Single edits to a minibinder against a Croceicoccus AIG2-like protein

The target is a gamma-glutamylcyclotransferase AIG2-like domain-containing protein from Croceicoccus.

Target sequence: MRKKLFLYGTLMGHADTPMAHFVQERVVSSLEADAPGKLLAIPSARGWFPALVPGQGRVKGVLADLELTRADLMKLDRYEGREYRRIVLRVRTSEGMSSAQGWVWTVPPSEESVLIEGDDFMAWLKKTGLPILSQRNGT

Starting binder: DDDDEEEIAYLARMLRYWIANAKKFIETRKGGDDDDDDVLDFWLSILAILLRAFLSKLRRWRRRRR

Folding the sequences together gives this model.
Amino acid sequence: MRKKLFLYGTLMGHADTPMAHFVQERVVSSLEADAPGKLLAIPSARGWFPALVPGQGRVKGVLADLELTRADLMKLDRYEGREYRRIVLRVRTSEGMSSAQGWVWTVPPSEESVLIEGDDFMAWLKKTGLPILSQRNGT
Amino acid sequence: DDDDEEEIAYLARMLRYWIANAKKFIETRKGGDDDDDDVLDFWLSILAILLRAFLSKLRRWRRRRR
Repeated sequence: MRKKLFLYGTLMGHADTPMAHFVQERVVSSLEADAPGKLLAIPSARGWFPALVPGQGRVKGVLADLELTRADLMKLDRYEGREYRRIVLRVRTSEGMSSAQGWVWTVPPSEESVLIEGDDFMAWLKKTGLPILSQRNGT
Repeated sequence: DDDDEEEIAYLARMLRYWIANAKKFIETRKGGDDDDDDVLDFWLSILAILLRAFLSKLRRWRRRRR
């Protein structure tokens, strides 16, 4: 099935994880995009990952058009986990506004979460020198 | 049962948090930004999903109690 997703985190191609590769193999086309909201950086034992939440501002990512099976989509939902929900977002591209699904954080943020003052998770990692989430539950 | 009660309480906590968060945004925002409507739609989407899950679980819990 064809699906439009907004990607802003560890599923993006530059993340260089097995799950990011899984997604990239299924991308038909993509555009730079931004979505409404703010980013949190979430720590875990395996590194840091981003969480899109509502708030003032926009978050950079990509609008990806993918060819996915239902099983592929279920695998992605399991990878993101219970704390995320896949919702429709209005995303902005150079070609105009589009609707795409993205995984957004739905639980109250913990005290260990950090509000990213920028709009780009990877830029924040580079600035802070902190490790990106390594993939274990995707295998 | 106890699992249903825990899930209902969990969803209620999430709803309370996001409602308070949205109220704070509305009260403190600078105003006049075109992006505000997209962000409000974002809040509404989270609240709608959580409310539907909450009500579905609550109805299931009540049926099991009757």

All structures and binding effects here are computed, not measured, and may be mistaken.

Candidate 1. Where Phe42→Val is made, the binder's predicted affinity slips. From the second helix, phenylalanine reaches a nonpolar patch on the target formed by Pro36, Leu52, Val53, Pro54, Ile87, Leu89 and Val104, mostly strand residues. Valine reaches only Pro54 and is probably too short to cover the patch. Phe42 stays.

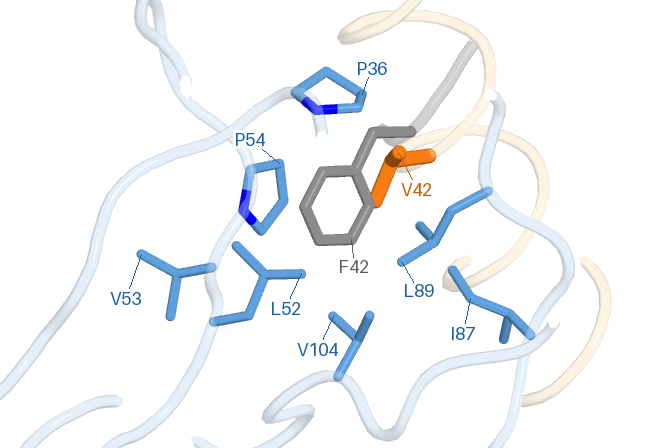
Phe42→Val, with the old side chain gray, the new one orange and target residues, including Leu52, Pro54, Ile87 and Val104, blue. Throughout, dashed lines are the polar contacts of just the one model drawn; only those that persist from model to model count as bonds in the text.

Candidate 2. The binder bearing Asp36→Ser is predicted to stick to the target less well than the working design. This second-helix aspartate hydrogen-bonds to Gln56 in a target loop, whereas the shorter serine makes no lasting contact. Binder Phe25 also loses touch with Gln56, so the cost may reflect a generally looser hold on that loop. Asp36 is kept.

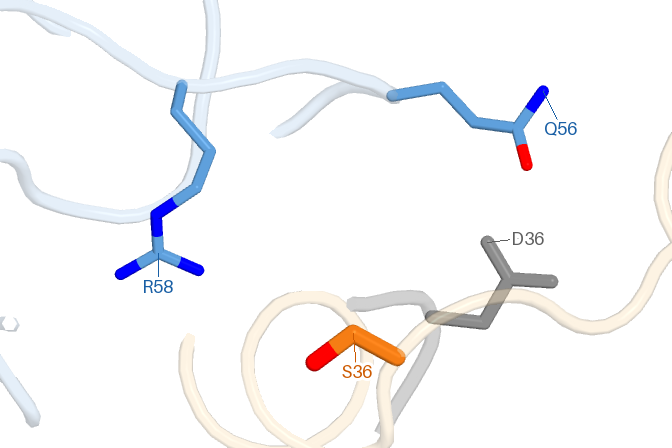
Asp36→Ser, shown with target Gln56 and Arg58.

Candidate 3. The computed outcome of Asn21→Ser is no real change in binding. Asparagine, in the first helix, only grazes target Pro54, and serine has no consistent partner. So marginal a contact apparently contributes little. The edit is not adopted.

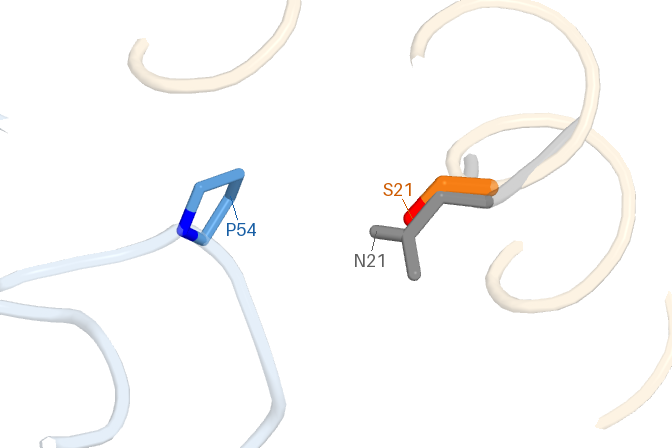
Asn21→Ser, shown with target Pro54.

Candidate 4. With Tyr10→Arg, predicted affinity climbs. Tyrosine, in the first helix, rests against the target's loop residues Arg82 and Val107. Arginine gives up that packing and brings its positive charge close to Arg82, which would ordinarily be unfavorable. These contacts do not explain the gain. Arg10 enters the working design.

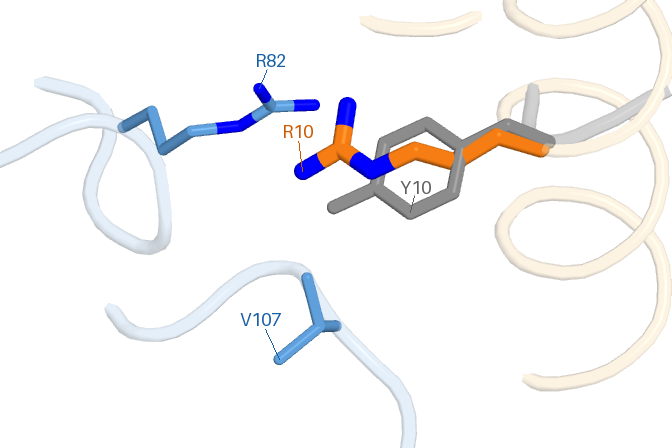
Tyr10→Arg, shown with target Arg82 and Val107.

Candidate 5. The binder bearing Glu7→Asp is expected to hold the target about as well as the working design. Both acids form a salt bridge from the first helix to target Arg82. That long, flexible partner can presumably adjust to a side chain one carbon shorter. Glu7 remains.

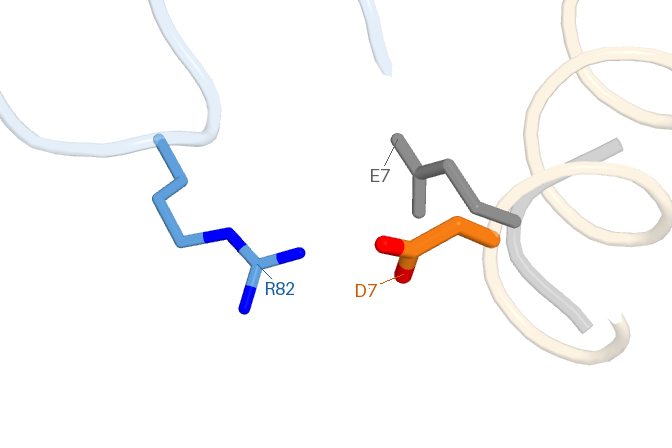
Glu7→Asp, shown with target Arg82.

Candidate 6. The outcome of Met14→Leu is a predicted loss of binding. Methionine, in the first helix, lies against Thr106 and Val107 in a target loop. Leucine keeps only Val107, and a new contact between binder Arg10 and target Arg82 does not make up the difference. The longer, unbranched methionine seems to follow this surface better, and it is retained.

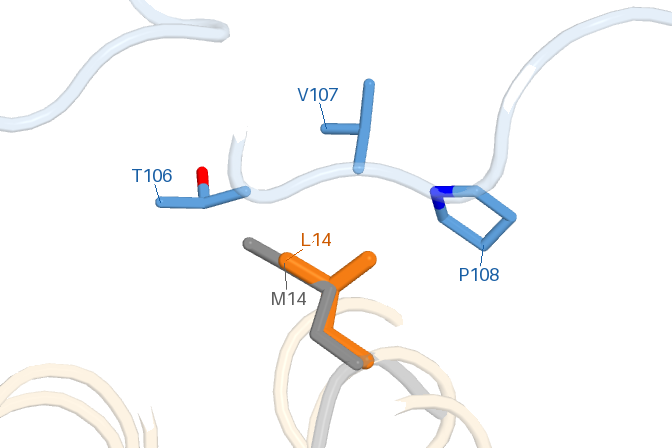
Met14→Leu, shown with target Thr106, Val107 and Pro108.

Candidate 7. Where Asp38→Asn is made, modelled affinity falls. Aspartate, in the second helix, touches target Pro36 and forms a salt bridge with Arg58 on a strand. Asparagine is nearly the same shape and keeps the Pro36 contact, but it is neutral and loses the bridge, which points to the charge as the useful feature. Asp38 stays.

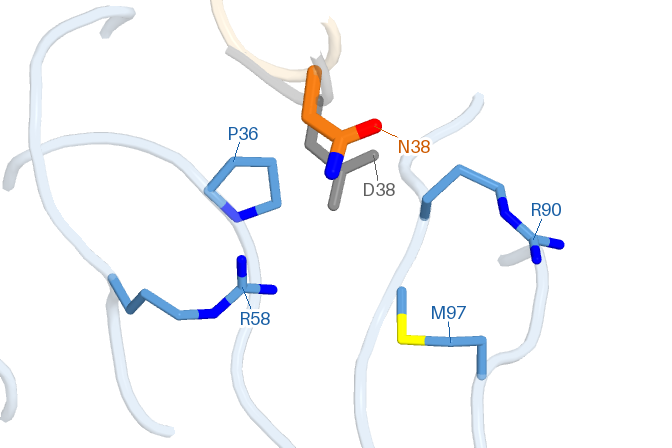
Asp38→Asn, shown with target Pro36, Arg58, Arg90 and Met97.

Candidate 8. The binder bearing Phe42→Trp is predicted to bind far worse than the working design. It cannot be placed reliably on the target, so its contacts are unknown. Phenylalanine is already closely surrounded by target residues such as Leu52, Pro54 and Val104, and the larger double ring plausibly does not fit among them. The edit is dropped.

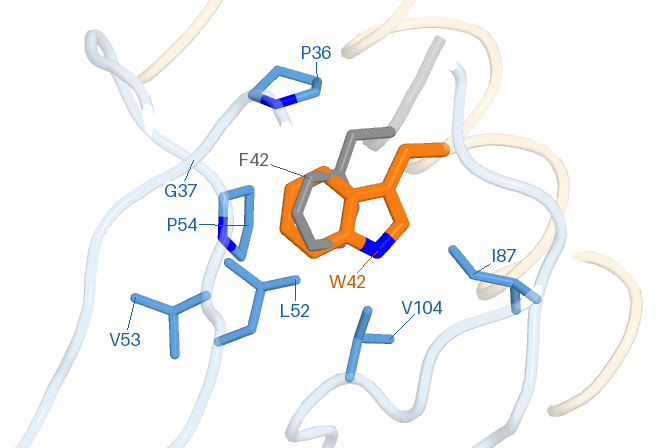
Phe42→Trp, shown with target residues including Pro36, Leu52, Pro54, Ile87 and Val104.

Candidate 9. The computed outcome of Phe42→Tyr is weaker binding. Tyrosine keeps all of phenylalanine's contacts and adds a hydrogen bond to the backbone of target Leu52. One possibility is that this bond fails to repay the cost of taking a hydroxyl out of water and fitting it into a snug, nonpolar site. Phe42 is kept, having outperformed smaller, larger and more polar replacements.

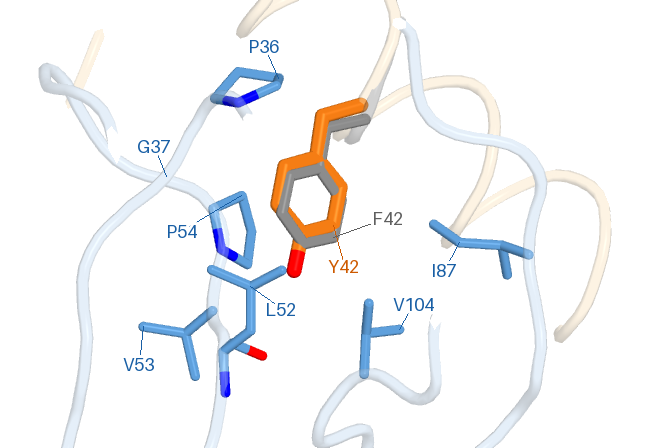
Phe42→Tyr, shown with target residues including Pro36, Gly37, Leu52, Val53 and Pro54.

Candidate 10. With Phe25→Met, predicted affinity declines. The phenyl ring, in the first helix, leans on target Gln56, while methionine finds no stable contact. A flat, rigid ring may hold against this loop residue better than a flexible chain does. Phe25 remains.

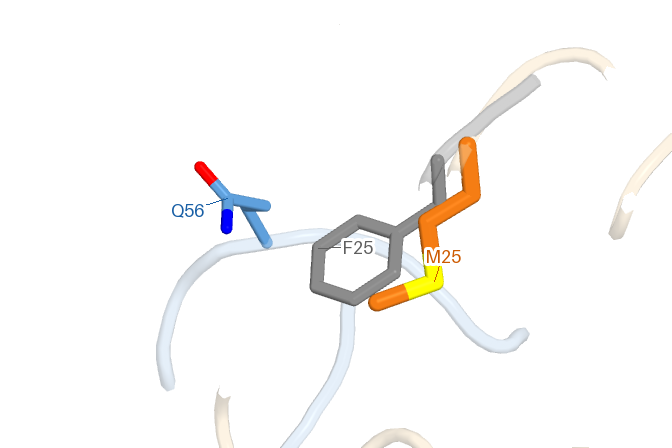
Phe25→Met, shown with target Gln56.

Candidate 11. The binder bearing Val39→Ile is expected to stick about as well as the working design. Valine, in the second helix, sits against target Gly55, and the extra carbon of isoleucine extends the contact to Gln56. Meanwhile binder Asp38 loses its salt bridge to target Arg58, so a gain and a loss may be cancelling. Val39 stays.

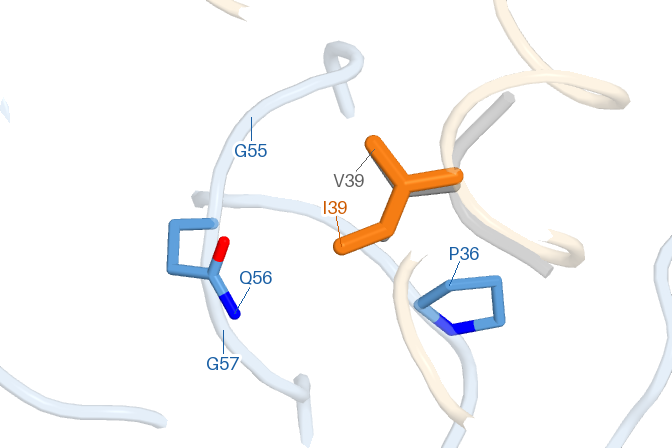
Val39→Ile, shown with target Pro36, Gly55, Gln56 and Gly57.

Candidate 12. The outcome of Ser45→Tyr is a large predicted loss of binding. Serine, in the second helix, lies against Ile87 on a target strand. The tyrosine variant yields no trustworthy arrangement of the complex. A likely reason is that the helix runs too close to the strand here to admit an aromatic ring. Ser45 is retained.

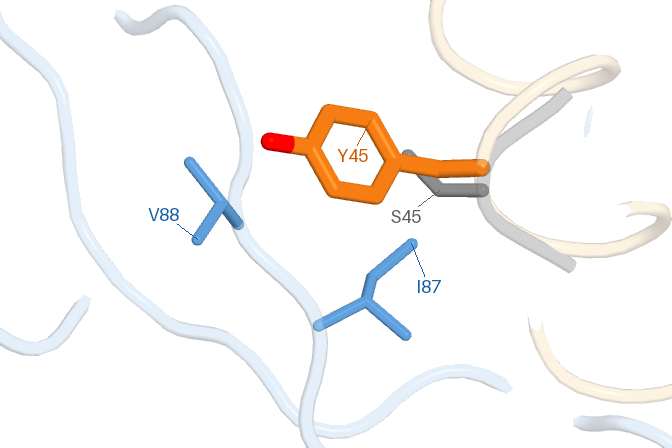
Ser45→Tyr, shown with target Ile87 and Val88.

Candidate 13. Where Asp38→Trp is made, predicted affinity drops sharply. The variant has no dependable bound structure to inspect. Tryptophan removes the charge that pairs with target Arg58, as asparagine does, and also puts a bulky ring where aspartate meets target Pro36. That bulk may be why it fares worse than asparagine. The edit is discarded.

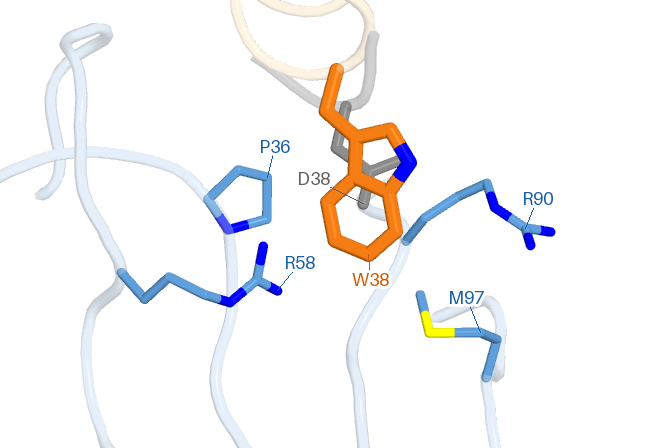
Asp38→Trp, shown with target Pro36, Arg58, Arg90 and Met97.

Candidate 14. The binder bearing Ile46→Lys is predicted to hold the target much more weakly than the working design. Isoleucine, one helical turn beyond Phe42, meets target Pro54 and Val104. With lysine, how the binder sits becomes uncertain. Forcing a charged group against these nonpolar residues is probably costly. Ile46 stays.

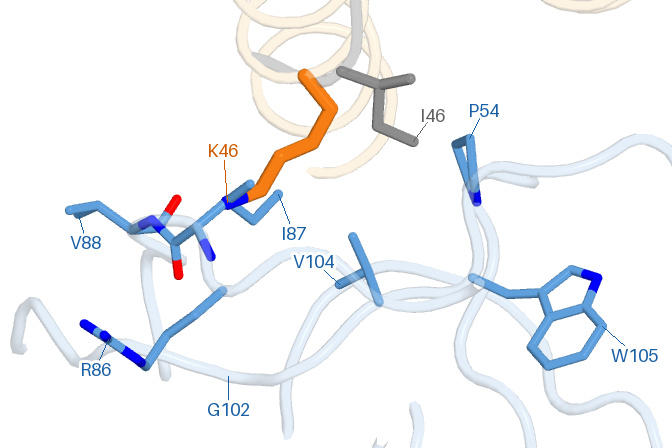
Ile46→Lys, with the variant laid onto the earlier design's pose, shown with target residues including Pro54, Ile87 and Val104.

Candidate 15. The computed outcome of Ile46→Val is essentially unchanged binding. Valine keeps target Pro54 and trades Val104 for Ile87. Elsewhere, binder Leu50 gains target Arg85, binder Phe42 and Ser45 lose target Ile87, and the salt bridge from binder Glu7 to target Arg82 disappears. The interface seems able to resettle around a smaller side chain that is still nonpolar. The edit is not carried forward.

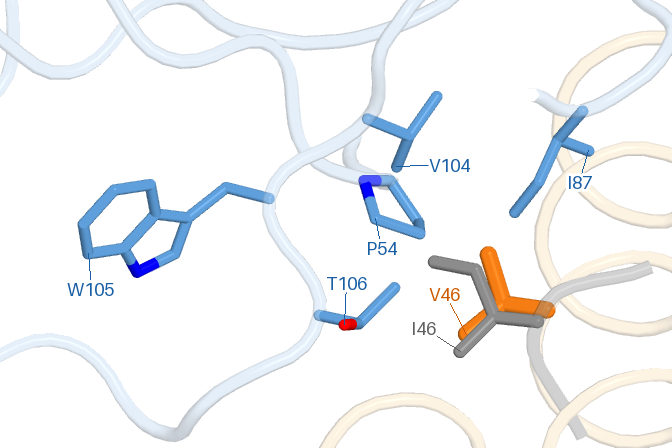
Ile46→Val, shown with target Pro54, Ile87, Val104, Trp105 and Thr106.

Candidate 16. With Arg13→Gln, predicted affinity is preserved. Arginine, in the first helix, just brushes Pro108 in a target loop, and glutamine makes no persistent contact. Neither the charge nor the reach appears to matter much at this edge of the interface. Arg13 remains.

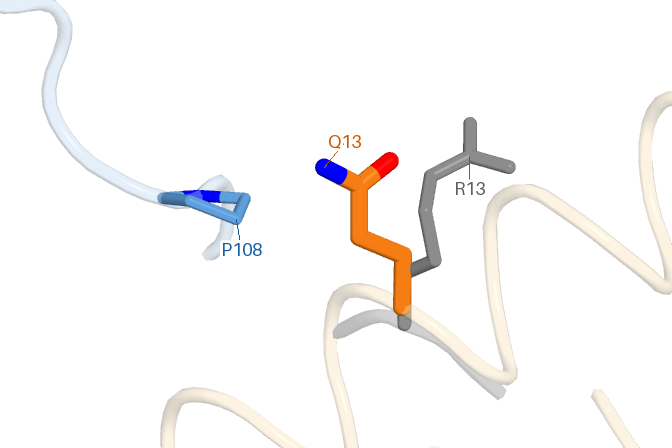
Arg13→Gln, shown with target Pro108.

Candidate 17. The binder bearing Trp43→Tyr is predicted to stick better than the working design. Tryptophan, in the second helix, covers target Pro54 and Gly55, while tyrosine touches only Pro54. Aromatic rings generally pair well with proline, and the smaller ring may sit more comfortably against this loop, though the contacts alone do not account for the gain. Tyr43 joins Arg10 in the working design.

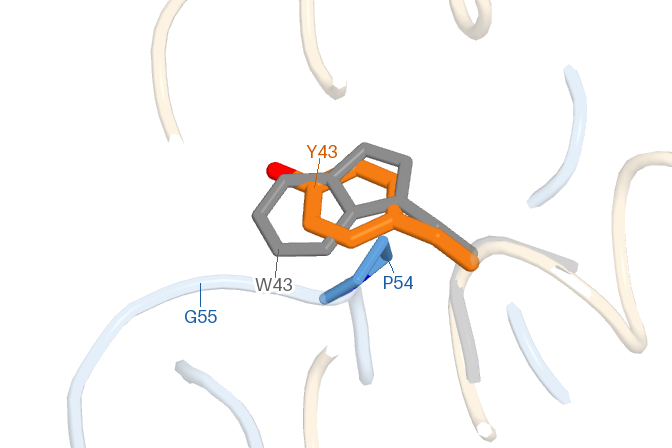
Trp43→Tyr, shown with target Pro54 and Gly55.

Candidate 18. The outcome of Ile46→Leu is a predicted gain in binding. Leucine keeps target Pro54 and gives up Val104, while binder Leu50, a turn further along, gains target Thr106. Leucine is nonpolar like isoleucine and valine, but it branches farther from the backbone and suits a helix better, which may let this stretch settle more favorably. Leu46 is carried forward.

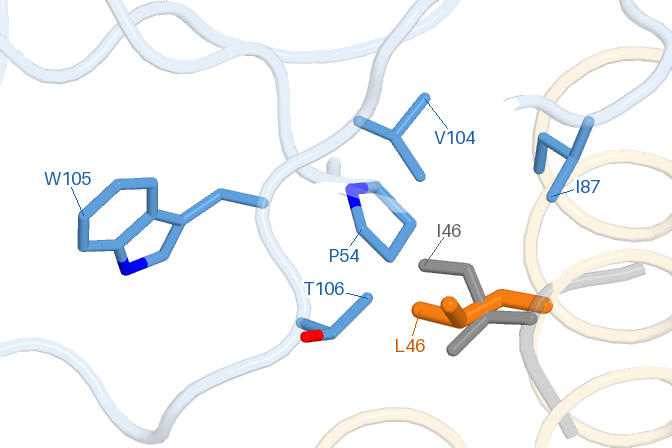
Ile46→Leu, shown with target Pro54, Ile87, Val104, Trp105 and Thr106.

Candidate 19. Where Asp38→Glu is made, modelled affinity holds steady. Glutamate keeps both the contact with target Pro36 and the salt bridge to Arg58, although binder Asp35 loses a bridge to target Arg92. Set beside asparagine and tryptophan, this suggests that the position needs an acid and can accept either length. Asp38 stays.

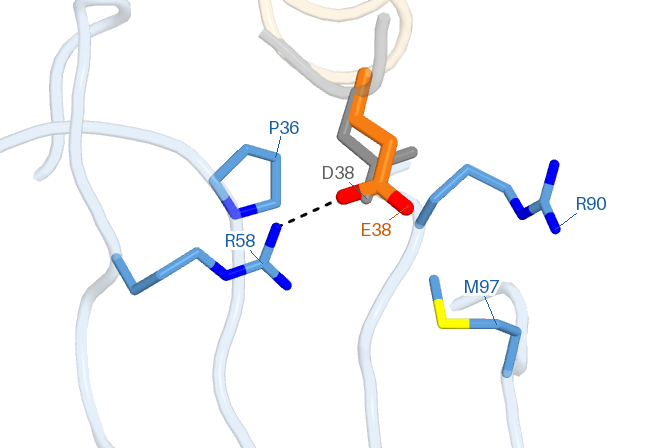
Asp38→Glu, shown with target Pro36, Arg58, Arg90 and Met97.

The best design overall is candidate 18, which carries Tyr10→Arg, Trp43→Tyr and Ile46→Leu. It is predicted to bind far better than the starting binder, and its interface is modelled with confidence.

Final binder: DDDDEEEIARLARMLRYWIANAKKFIETRKGGDDDDDDVLDFYLSLLAILLRAFLSKLRRWRRRRR

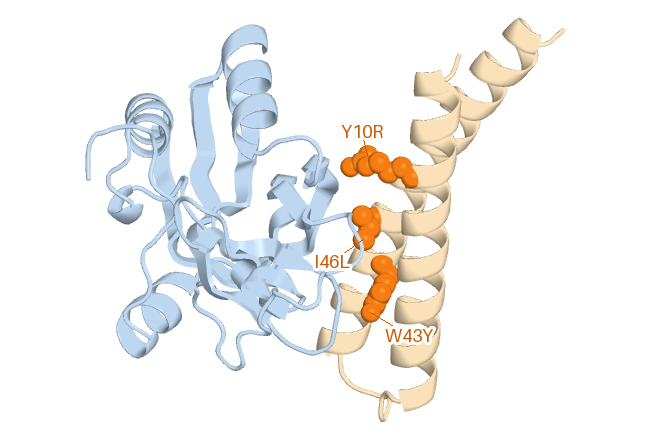
The whole final complex, with the target pale blue, the binder pale orange and the side chains that differ from the start as orange spheres.

The predictions favor a closely fitted nonpolar center, with binder Phe42 on the target patch around Leu52, Pro54, Ile87 and Val104. Beside it, they prefer tyrosine to tryptophan at binder position 43, and leucine to isoleucine or valine at 46, both against target Pro54. At the edge, they favor an acid at binder position 38 facing target Arg58. Binder Asp35 also pairs with target Arg58 and Arg92, but is not tested by an edit. Aspartate does better than serine at binder position 36, although its hydrogen bond to target Gln56 is not seen in the final model.

On the first helix, the predictions favor Met14 against target Thr106 and Val107, Phe25 against target Gln56, and either acid at position 7 near target Arg82. Arginine is preferred to tyrosine at binder position 10. In the final model it lies against target Arg82 and hydrogen-bonds to its backbone, which may offset the like charges of target Arg82 and Arg85. Binder Tyr17 and Trp18 also rest on the loop running from target Thr106 to Pro109, but their importance is untested. Binder positions 13, 21 and 39 tolerate the modest changes tried.

The largest predicted losses come from bulky rings at binder positions 38, 42 and 45 and from lysine at 46, so these are the first things to avoid. Shrinking Phe42, giving it a hydroxyl or neutralizing Asp38 is also disfavored. On this target, fit and suitable chemistry appear to count for more than simply adding contacts.